# A minibinder against a Spirochaetota universal stress protein

This site on a universal stress protein from Spirochaetota asks a binder to combine three kinds of chemistry: hydrogen bonding to an exposed strand, packing against nonpolar side chains, and accommodating positive charge at both ends of the chain. All structures and binding effects here are computed, not observed.

Target sequence: MKRFMKKILIPIDGSESSKKGLEMGLSIAESAGASVTVLEVIEEFGPLPGYYEAPPANVNRVKWVSEQRFEKVHDPLDKTKVKWDRRVEEGYAAETIVRIAEEGKYDLIVIGSRGMNFLGRFLLGSVSDRVVHHAPCSVLVVR

Starting binder, 79 residues: MDDYDDLTIEELSEKILAIYRSGKVTEAQQREMIELLTIVLEKRAENGLKPLALDISSGPGPYTEEEIDRFEAWLRSGR

Backbone model:
């Protein structure tokens, strides 16, 4: 039977929630015979403490931040037989995810929800909420 | 399996919900749930149905009634 789902977009940000999203998305891709794009969106400035870490001299800040985030979540990609590529973008996360999904004609977005660690509670992230409301394709939010 | 391709979206959704309601889910049941969900998503896309937004737990359960109700509502809201 010919499968309709060919391209899956999986945004990550280095969080445990995004790693769970990556794991689920890879499982779906394997079942569907689809390819995966692992997407990071780096926002221009973050007041978050983790982004104050200085990169080595003469290293592009966006590339540095991306490598730090990717390091935290890459293990499922090391083990998969799913065809995947990696993409890094600058911009507002939700808008960029939606734009890329539309332009690339992705069939599914698999995105992690925010974890409990921020306030000790289970919170829906503002990025995942906006992606759900604006996406041009189905969205799977993974806890 | 090829038998799942003959099922309607509603029948597939009921199978997924049955796994959710079974209590603690085995690794094999998780793989079955992913396969069923994948086919639901493919059939929805093939038929031009409204994009579906699902909130799903990645763990083996057991799942709370709230989680199950939310999942069922999402499946039905996609129509």
């Amino acid at each position: 039977m010919k499968r309709f789902m060919k391209k899956i977009l999986i945004p990550i940000d280095g969080s445990e929630s995004s790693k769970k999203g990556l794991e689920m998305g890879l499982s779906i891709a394997e079942s569907a015979g689809a390819s995966v794009t692992v997407l990071e969106v780096i926002e221009e400035f973050g007041p978050l403490p983790g982004y104050y870490e200085a990169p080595p001299a003469n290293v592009n800040r966006v590339k540095w931040v991306s490598e730090q985030r990717f390091e935290k979540v890459h293990d499922p990609l090391d083990k998969t037989k799913v065809k995947w590529d990696r993409r890094v973008e600058e911009g507002y996360a939700a808008e960029t995810i939606v734009r890329i999904a539309e332009e690339g004609k992705y069939d599914l977005i698999v995105i992690g929800s925010r974890g409990m660690n921020f306030l000790g509670r289970f919170l829906l992230g503002s990025v995942s909420d906006r992606v759900v409301h604006h996406a041009p394709c189905s969205v799977l939010v993974v806890r | 399996m090829d038998d799942y391709d003959d099922l309607t979206i509603e029948e597939l959704s009921e199978k997924i919900l049955a796994i959710y309601r079974s209590g603690k889910v085995t690794e094999a049941q998780q793989r079955e749930m992913i396969e069923l969900l994948t086919i639901v998503l493919e059939k929805r896309a093939e038929n031009g149905l409204k994009p579906l937004a699902l909130d799903i737990s990645s763990g083996p359960g057991p799942y709370t009634e709230e989680e199950i109700d939310r999942f069922e509502a999402w499946l039905r809201s996609g129509r």

The binder's strand 1 pairs with target Val139 to Arg143, while its helix 2 lies against a target helix and the N-terminal loop. Each mutant is built on and compared with the reference, the best design so far. Changes always name binder residues.

## The middle of helix 2

The first mutant combines Thr38→Leu and Leu41→Thr. Thr38 rests on target Ile28, Ser31 and Ala32, and Leu41 on target Met5 and Leu108. The predicted bottom line is much poorer binding. No reliable bound arrangement emerges, so crowding at 38 and lost nonpolar contact at 41 are only plausible explanations.

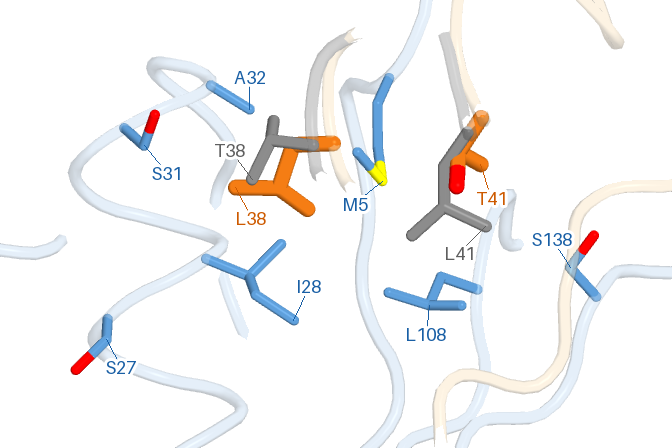
Thr38→Leu and Leu41→Thr overlaid on the reference pose near target Met5, Ile28, Ser31 and Leu108, with old side chains gray, new ones orange and target residues blue. Here and below, any dashes link polar atoms that lie close in one sampled model; some don't hold up in repeat predictions, and the text doesn't count them.

Leu41→Thr next appears with Arg70→Phe, which removes a helix 3 charge lying near the like charge of target Arg143. Once both are made, the modelled interaction is badly undermined. Placement is again uncertain. The shared Leu41→Thr is the natural suspect, since threonine is shorter, more polar and less suited to a helix, but it is never tested alone.

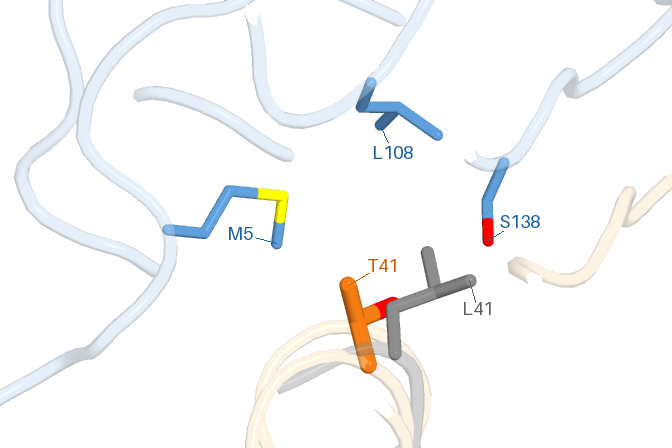
Leu41→Thr overlaid on the reference pose beside target Met5, Leu108 and Ser138.

## Strand 1 and its flanks

Ile39→Glu alters a residue with no lasting target contact. Its partner, Ile56→Glu, replaces one that packs against target Leu140 and Val142 and makes backbone hydrogen bonds to Val141 and Arg143. Under these changes, the interface is expected to become far weaker. The binder finds no convincing position, possibly because burying a carboxylate among nonpolar groups is costly.

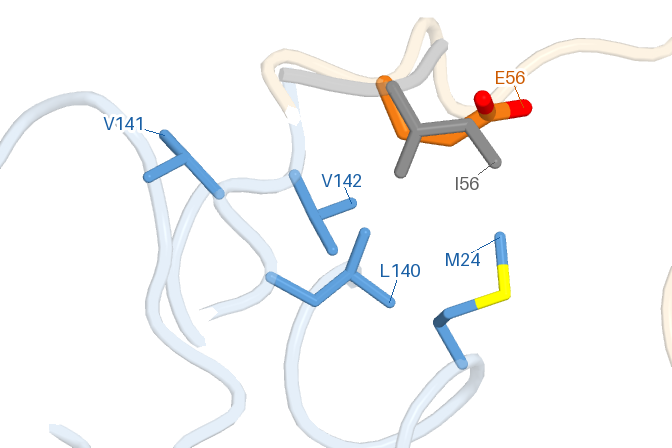
Ile56→Glu with target Met24, Leu140, Val141 and Val142.

Gln30→Tyr comes with Pro51→Val. Gln30 has no consistent target contact, and Pro51 leans on target Cys137. In the model, the pair renders the binder no more or less sticky. Tyr30 grazes target Met24. Val51, which has the amide hydrogen that proline lacks, takes over the backbone bonds from binder Leu52 to target Ser138 and Val139, so the pairing seems to shift with little net gain.

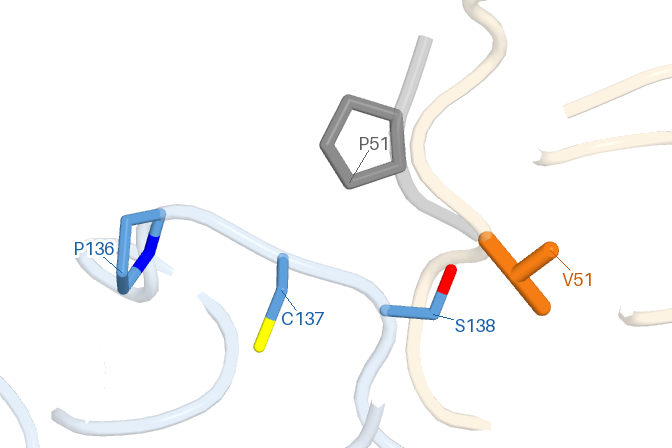
Pro51→Val with target Pro136, Cys137 and Ser138.

Glu46→Met changes a residue lying on target Phe4, while Ile56→Gln revisits the contact with Leu140 and Val142. The short version is likely worse binding. Met46 still meets Phe4. Gln56 keeps the backbone bonds and touches target Met24 and Leu140, but leaves Val142. As with glutamate, a polar group probably suits this nonpolar patch poorly.

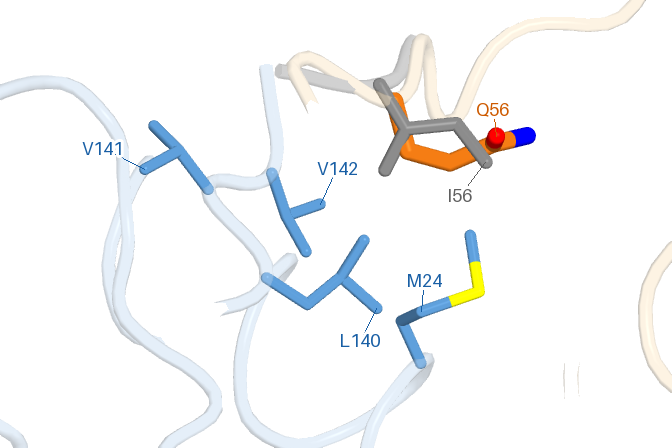
Ile56→Gln with target Met24, Leu140, Val141 and Val142.

Ala45→Glu and Ser58→Glu replace two small residues. Ala45 brushes target Phe4, and Ser58 hydrogen-bonds to the backbone of target Arg143. Together they give much poorer predicted binding. There is no dependable pose to interpret, though charge beside the phenyl ring or loss of the serine hydroxyl could contribute.

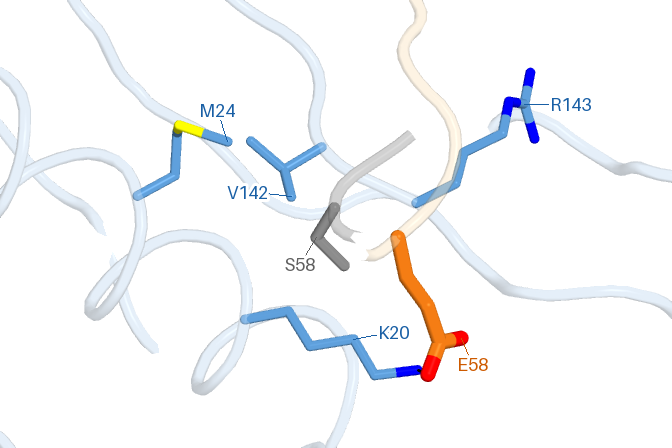
Ser58→Glu with target Lys20, Met24, Val142 and Arg143.

## Around the target's termini and Val132

Ala45→Ile, at the same glancing contact with Phe4, is paired with Ser57→Glu, where serine only skims target Met24 and Arg143. With both in place, the computed interaction is strengthened, and this mutant becomes the reference. Ile45 packs against target Phe4 and Met5, and Glu57 against Arg143. Binder Glu42 trades its salt bridge to target Arg3 for Phe4 packing and a hydrogen bond to the Met5 backbone. Either longer side chain may help by covering surface that was previously just within reach.

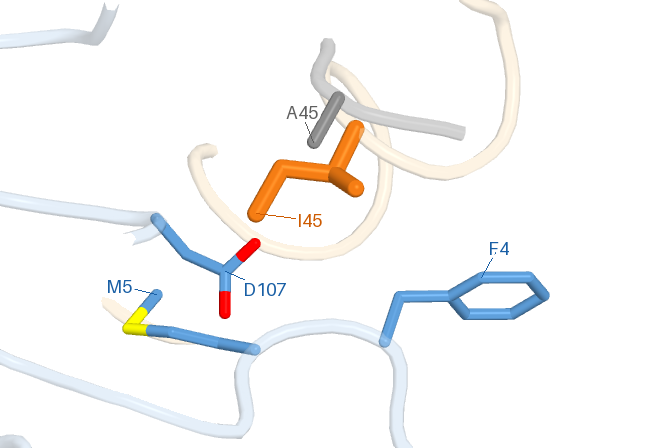
Ala45→Ile with target Phe4, Met5 and Asp107.

Leu52→Gln and Ala53→Leu both fall in strand 1, where Leu52 bonds to the backbone of target Ser138 and Val139, and Ala53 sits against target Val132. The interface is predicted to become weaker. Leu53 additionally reaches Val141, but Gln52 loses the bonds, and helix 2 gives up contacts with target Leu140, Leu108 and Phe4. Extra bulk at 53 may shift the binder, or glutamine may support the strand less well.

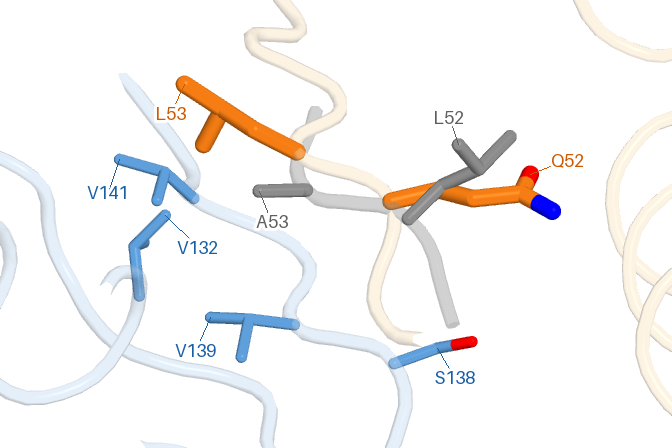
Ala53→Leu and Leu52→Gln with target Val132, Ser138, Val139 and Val141.

Ala53→Glu, again at the Val132 contact, accompanies Glu57→Lys, at the Arg143 contact. These render the modelled binder far less sticky. Glu53 still touches Val132 but approaches target Asp129, and Lys57 almost leaves Arg143. Both put like charges near each other, so repulsion is a reasonable inference.

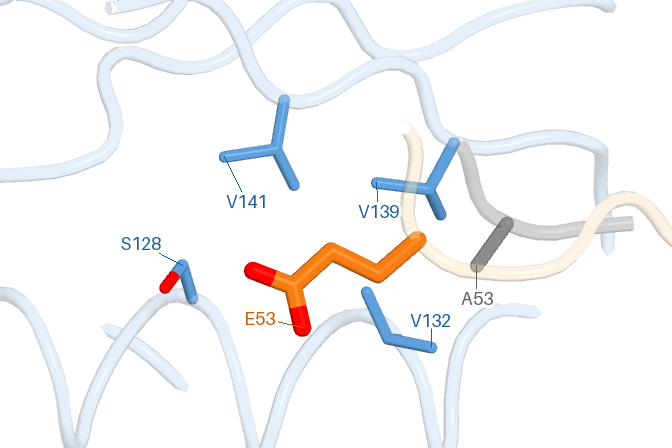
Ala53→Glu with target Ser128, Val132, Val139 and Val141.

Asp55→Glu lengthens a residue that touches target Val141 and forms a salt bridge with Arg143. Alongside it, Ala73→Arg alters a helix 3 position that makes no regular target contact. In short, binding is likely better, and both changes enter the reference. Glu55 keeps those contacts and also packs along Arg143, to which binder Glu57 now forms a salt bridge. Arg73 remains off the interface. Glutamate's extra reach is the more evident explanation, though the changes are not separated.

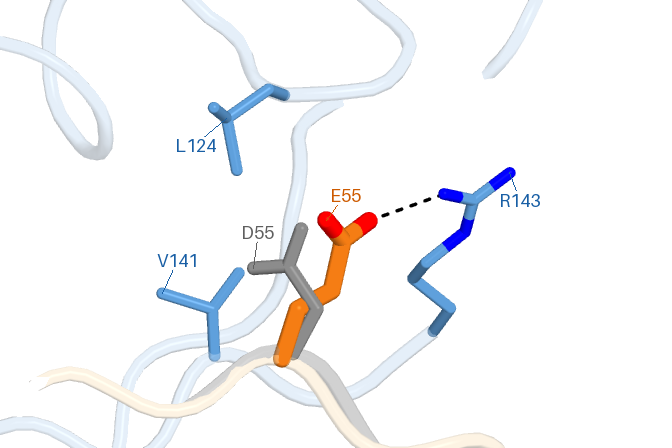
Asp55→Glu with target Leu124, Val141 and Arg143.

Glu42→Lys and Ile45→Thr face the target's N-terminal loop. Glu42 packs on Phe4 and Met5 and hydrogen-bonds to their backbone, while Ile45 covers both and target Asp107. The computed result is much poorer binding. Lys42 scarcely reaches Met5, and Thr45 rests on target Arg3 instead. Lysine cannot accept hydrogen bonds from backbone amides, and threonine offers less nonpolar surface, which probably loosens the hold on this loop.

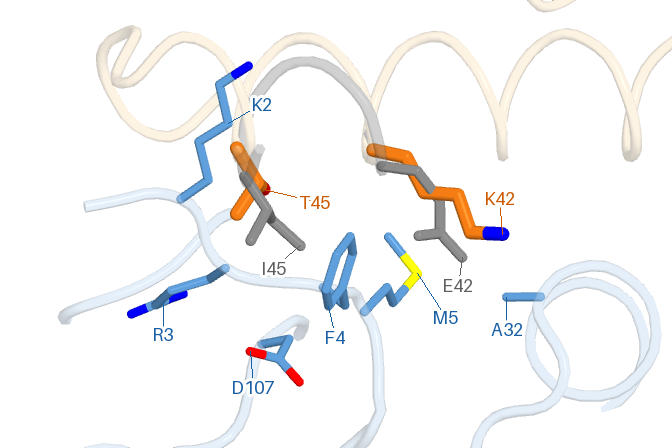
Glu42→Lys and Ile45→Thr with target Arg3, Phe4, Met5 and Asp107.

Asp5→Glu alone changes a loop residue that touches target Met1. Once it is made, the predicted interaction stays about as in the reference. Glu5 makes the same contact, so the added length apparently finds nothing new.

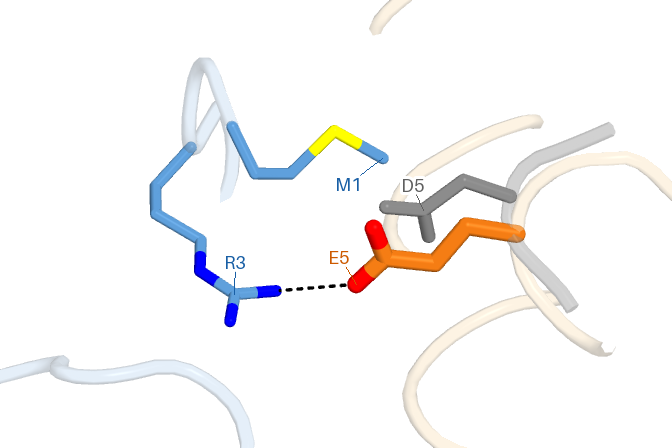
Asp5→Glu with target Met1 and Arg3.

## Helix contacts and the strand's side chains

Thr38→Leu returns with Glu55→Phe. Thr38 now lies on target Ser31 and Ala32, and Glu55 engages Val141 and Arg143. Under this pair, the modelled interface becomes far weaker. Phe55 packs against target Phe122, Leu124 and Val141 but has no salt bridge. Leu38 adds target Met5, while binder residues 34, 41 and 45 each lose packing. As suggested for the first mutant, leucine may wedge helix 2 away.

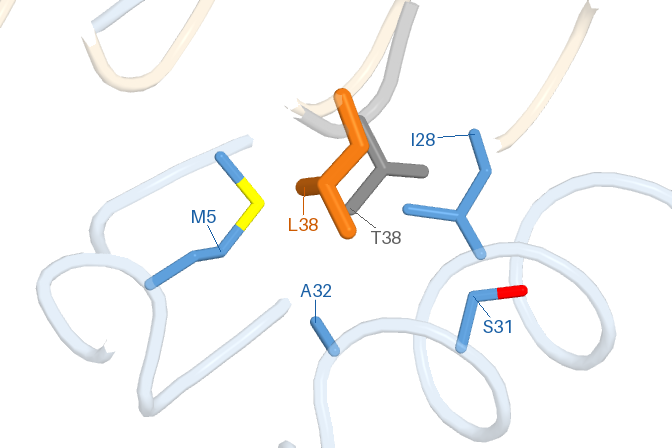
Thr38→Leu with target Met5, Ile28, Ser31 and Ala32.

Leu37→Thr shortens a side chain resting on target Leu140, and Ala53→Lys enlarges the one on Val132. The binder is predicted to be less sticky. Thr37 loses steady contact, whereas Lys53 packs on target Val132 and Val139 and hydrogen-bonds to the Val132 backbone. Those additions may not repay the lost leucine packing, or lysine may itself be too large.

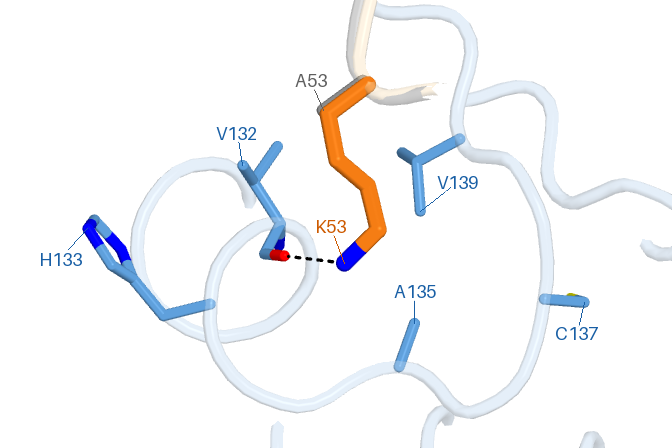
Ala53→Lys with target Val132, His133, Cys137 and Val139.

Glu35→Leu, at a faint contact with target Ser31, joins Glu55→Met, at the Arg143 salt bridge. The short version is likely no change, and the reference stands. Leu35 remains peripheral, while Met55 packs against target Leu124, Val141 and Arg143. Flexible nonpolar packing may compensate for the salt bridge, so losing that bridge need not explain the Phe55 result.

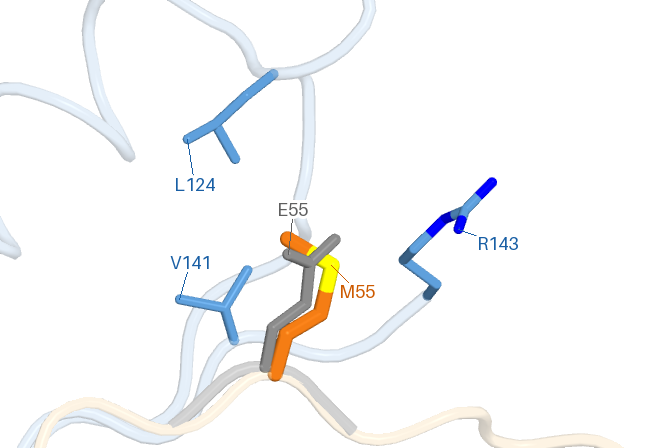
Glu55→Met with target Leu124, Val141 and Arg143.

Ile34→Ala alone trims a side chain that packs against target Met24, Ser27 and Ile28. The predicted bottom line is improved binding, and the change is kept. Ala34 touches only Ser27. Binder Ile45 also loses target Met5 and Asp107, and Ser58 loses a hydrogen bond to Arg143. The contacts do not explain the gain, although alanine favors helices and might relieve crowding.

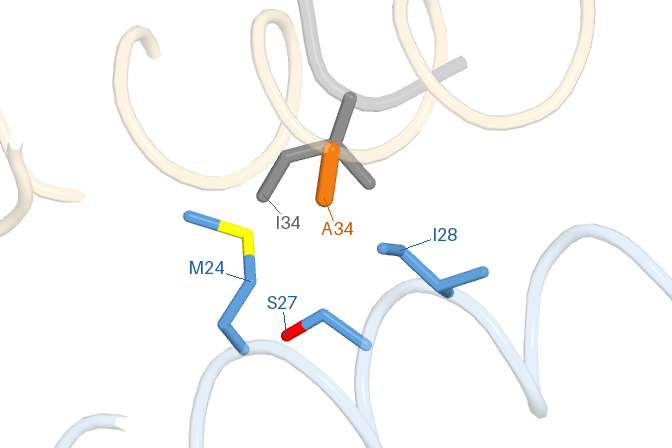
Ile34→Ala with target Met24, Ser27 and Ile28.

## What the target favors

The best design carries Ile34→Ala, Ala45→Ile, Asp55→Glu, Ser57→Glu and Ala73→Arg. Its interface is modelled with confidence, and its predicted binding is far better than the starting binder's.

Final sequence: MDDYDDLTIEELSEKILAIYRSGKVTEAQQREMAELLTIVLEKRIENGLKPLALEIESGPGPYTEEEIDRFERWLRSGR

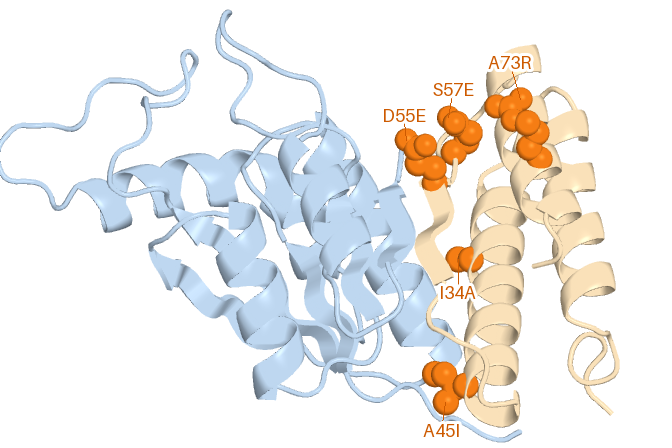
The final complex, with the target pale blue, the binder pale orange and side chains that differ from the start as orange spheres.

Most changes come in pairs, so individual preferences remain inferences. The predictions favor keeping the backbone pairing of binder residues 52, 54 and 56 with target Ser138 to Arg143. Along that strand they favor small Ala53 against Val132, nonpolar Ile56 against Val142, and glutamates at 55 and 57 beside Arg143, with methionine apparently tolerated at 55.

On helix 2, they favor compact Ala34 and Thr38 facing the target helix, and nonpolar Leu37, Leu41 and Ile45, the latter two covering target Met5, Leu108 and Phe4. Glu42 supplies an acceptor for the backbone of the target's N-terminal loop.

The predictions discourage added bulk at 38 or 53, polar replacements at 37, 41, 45 or 56, and lysine at 42 or 57, near the target's positively charged ends.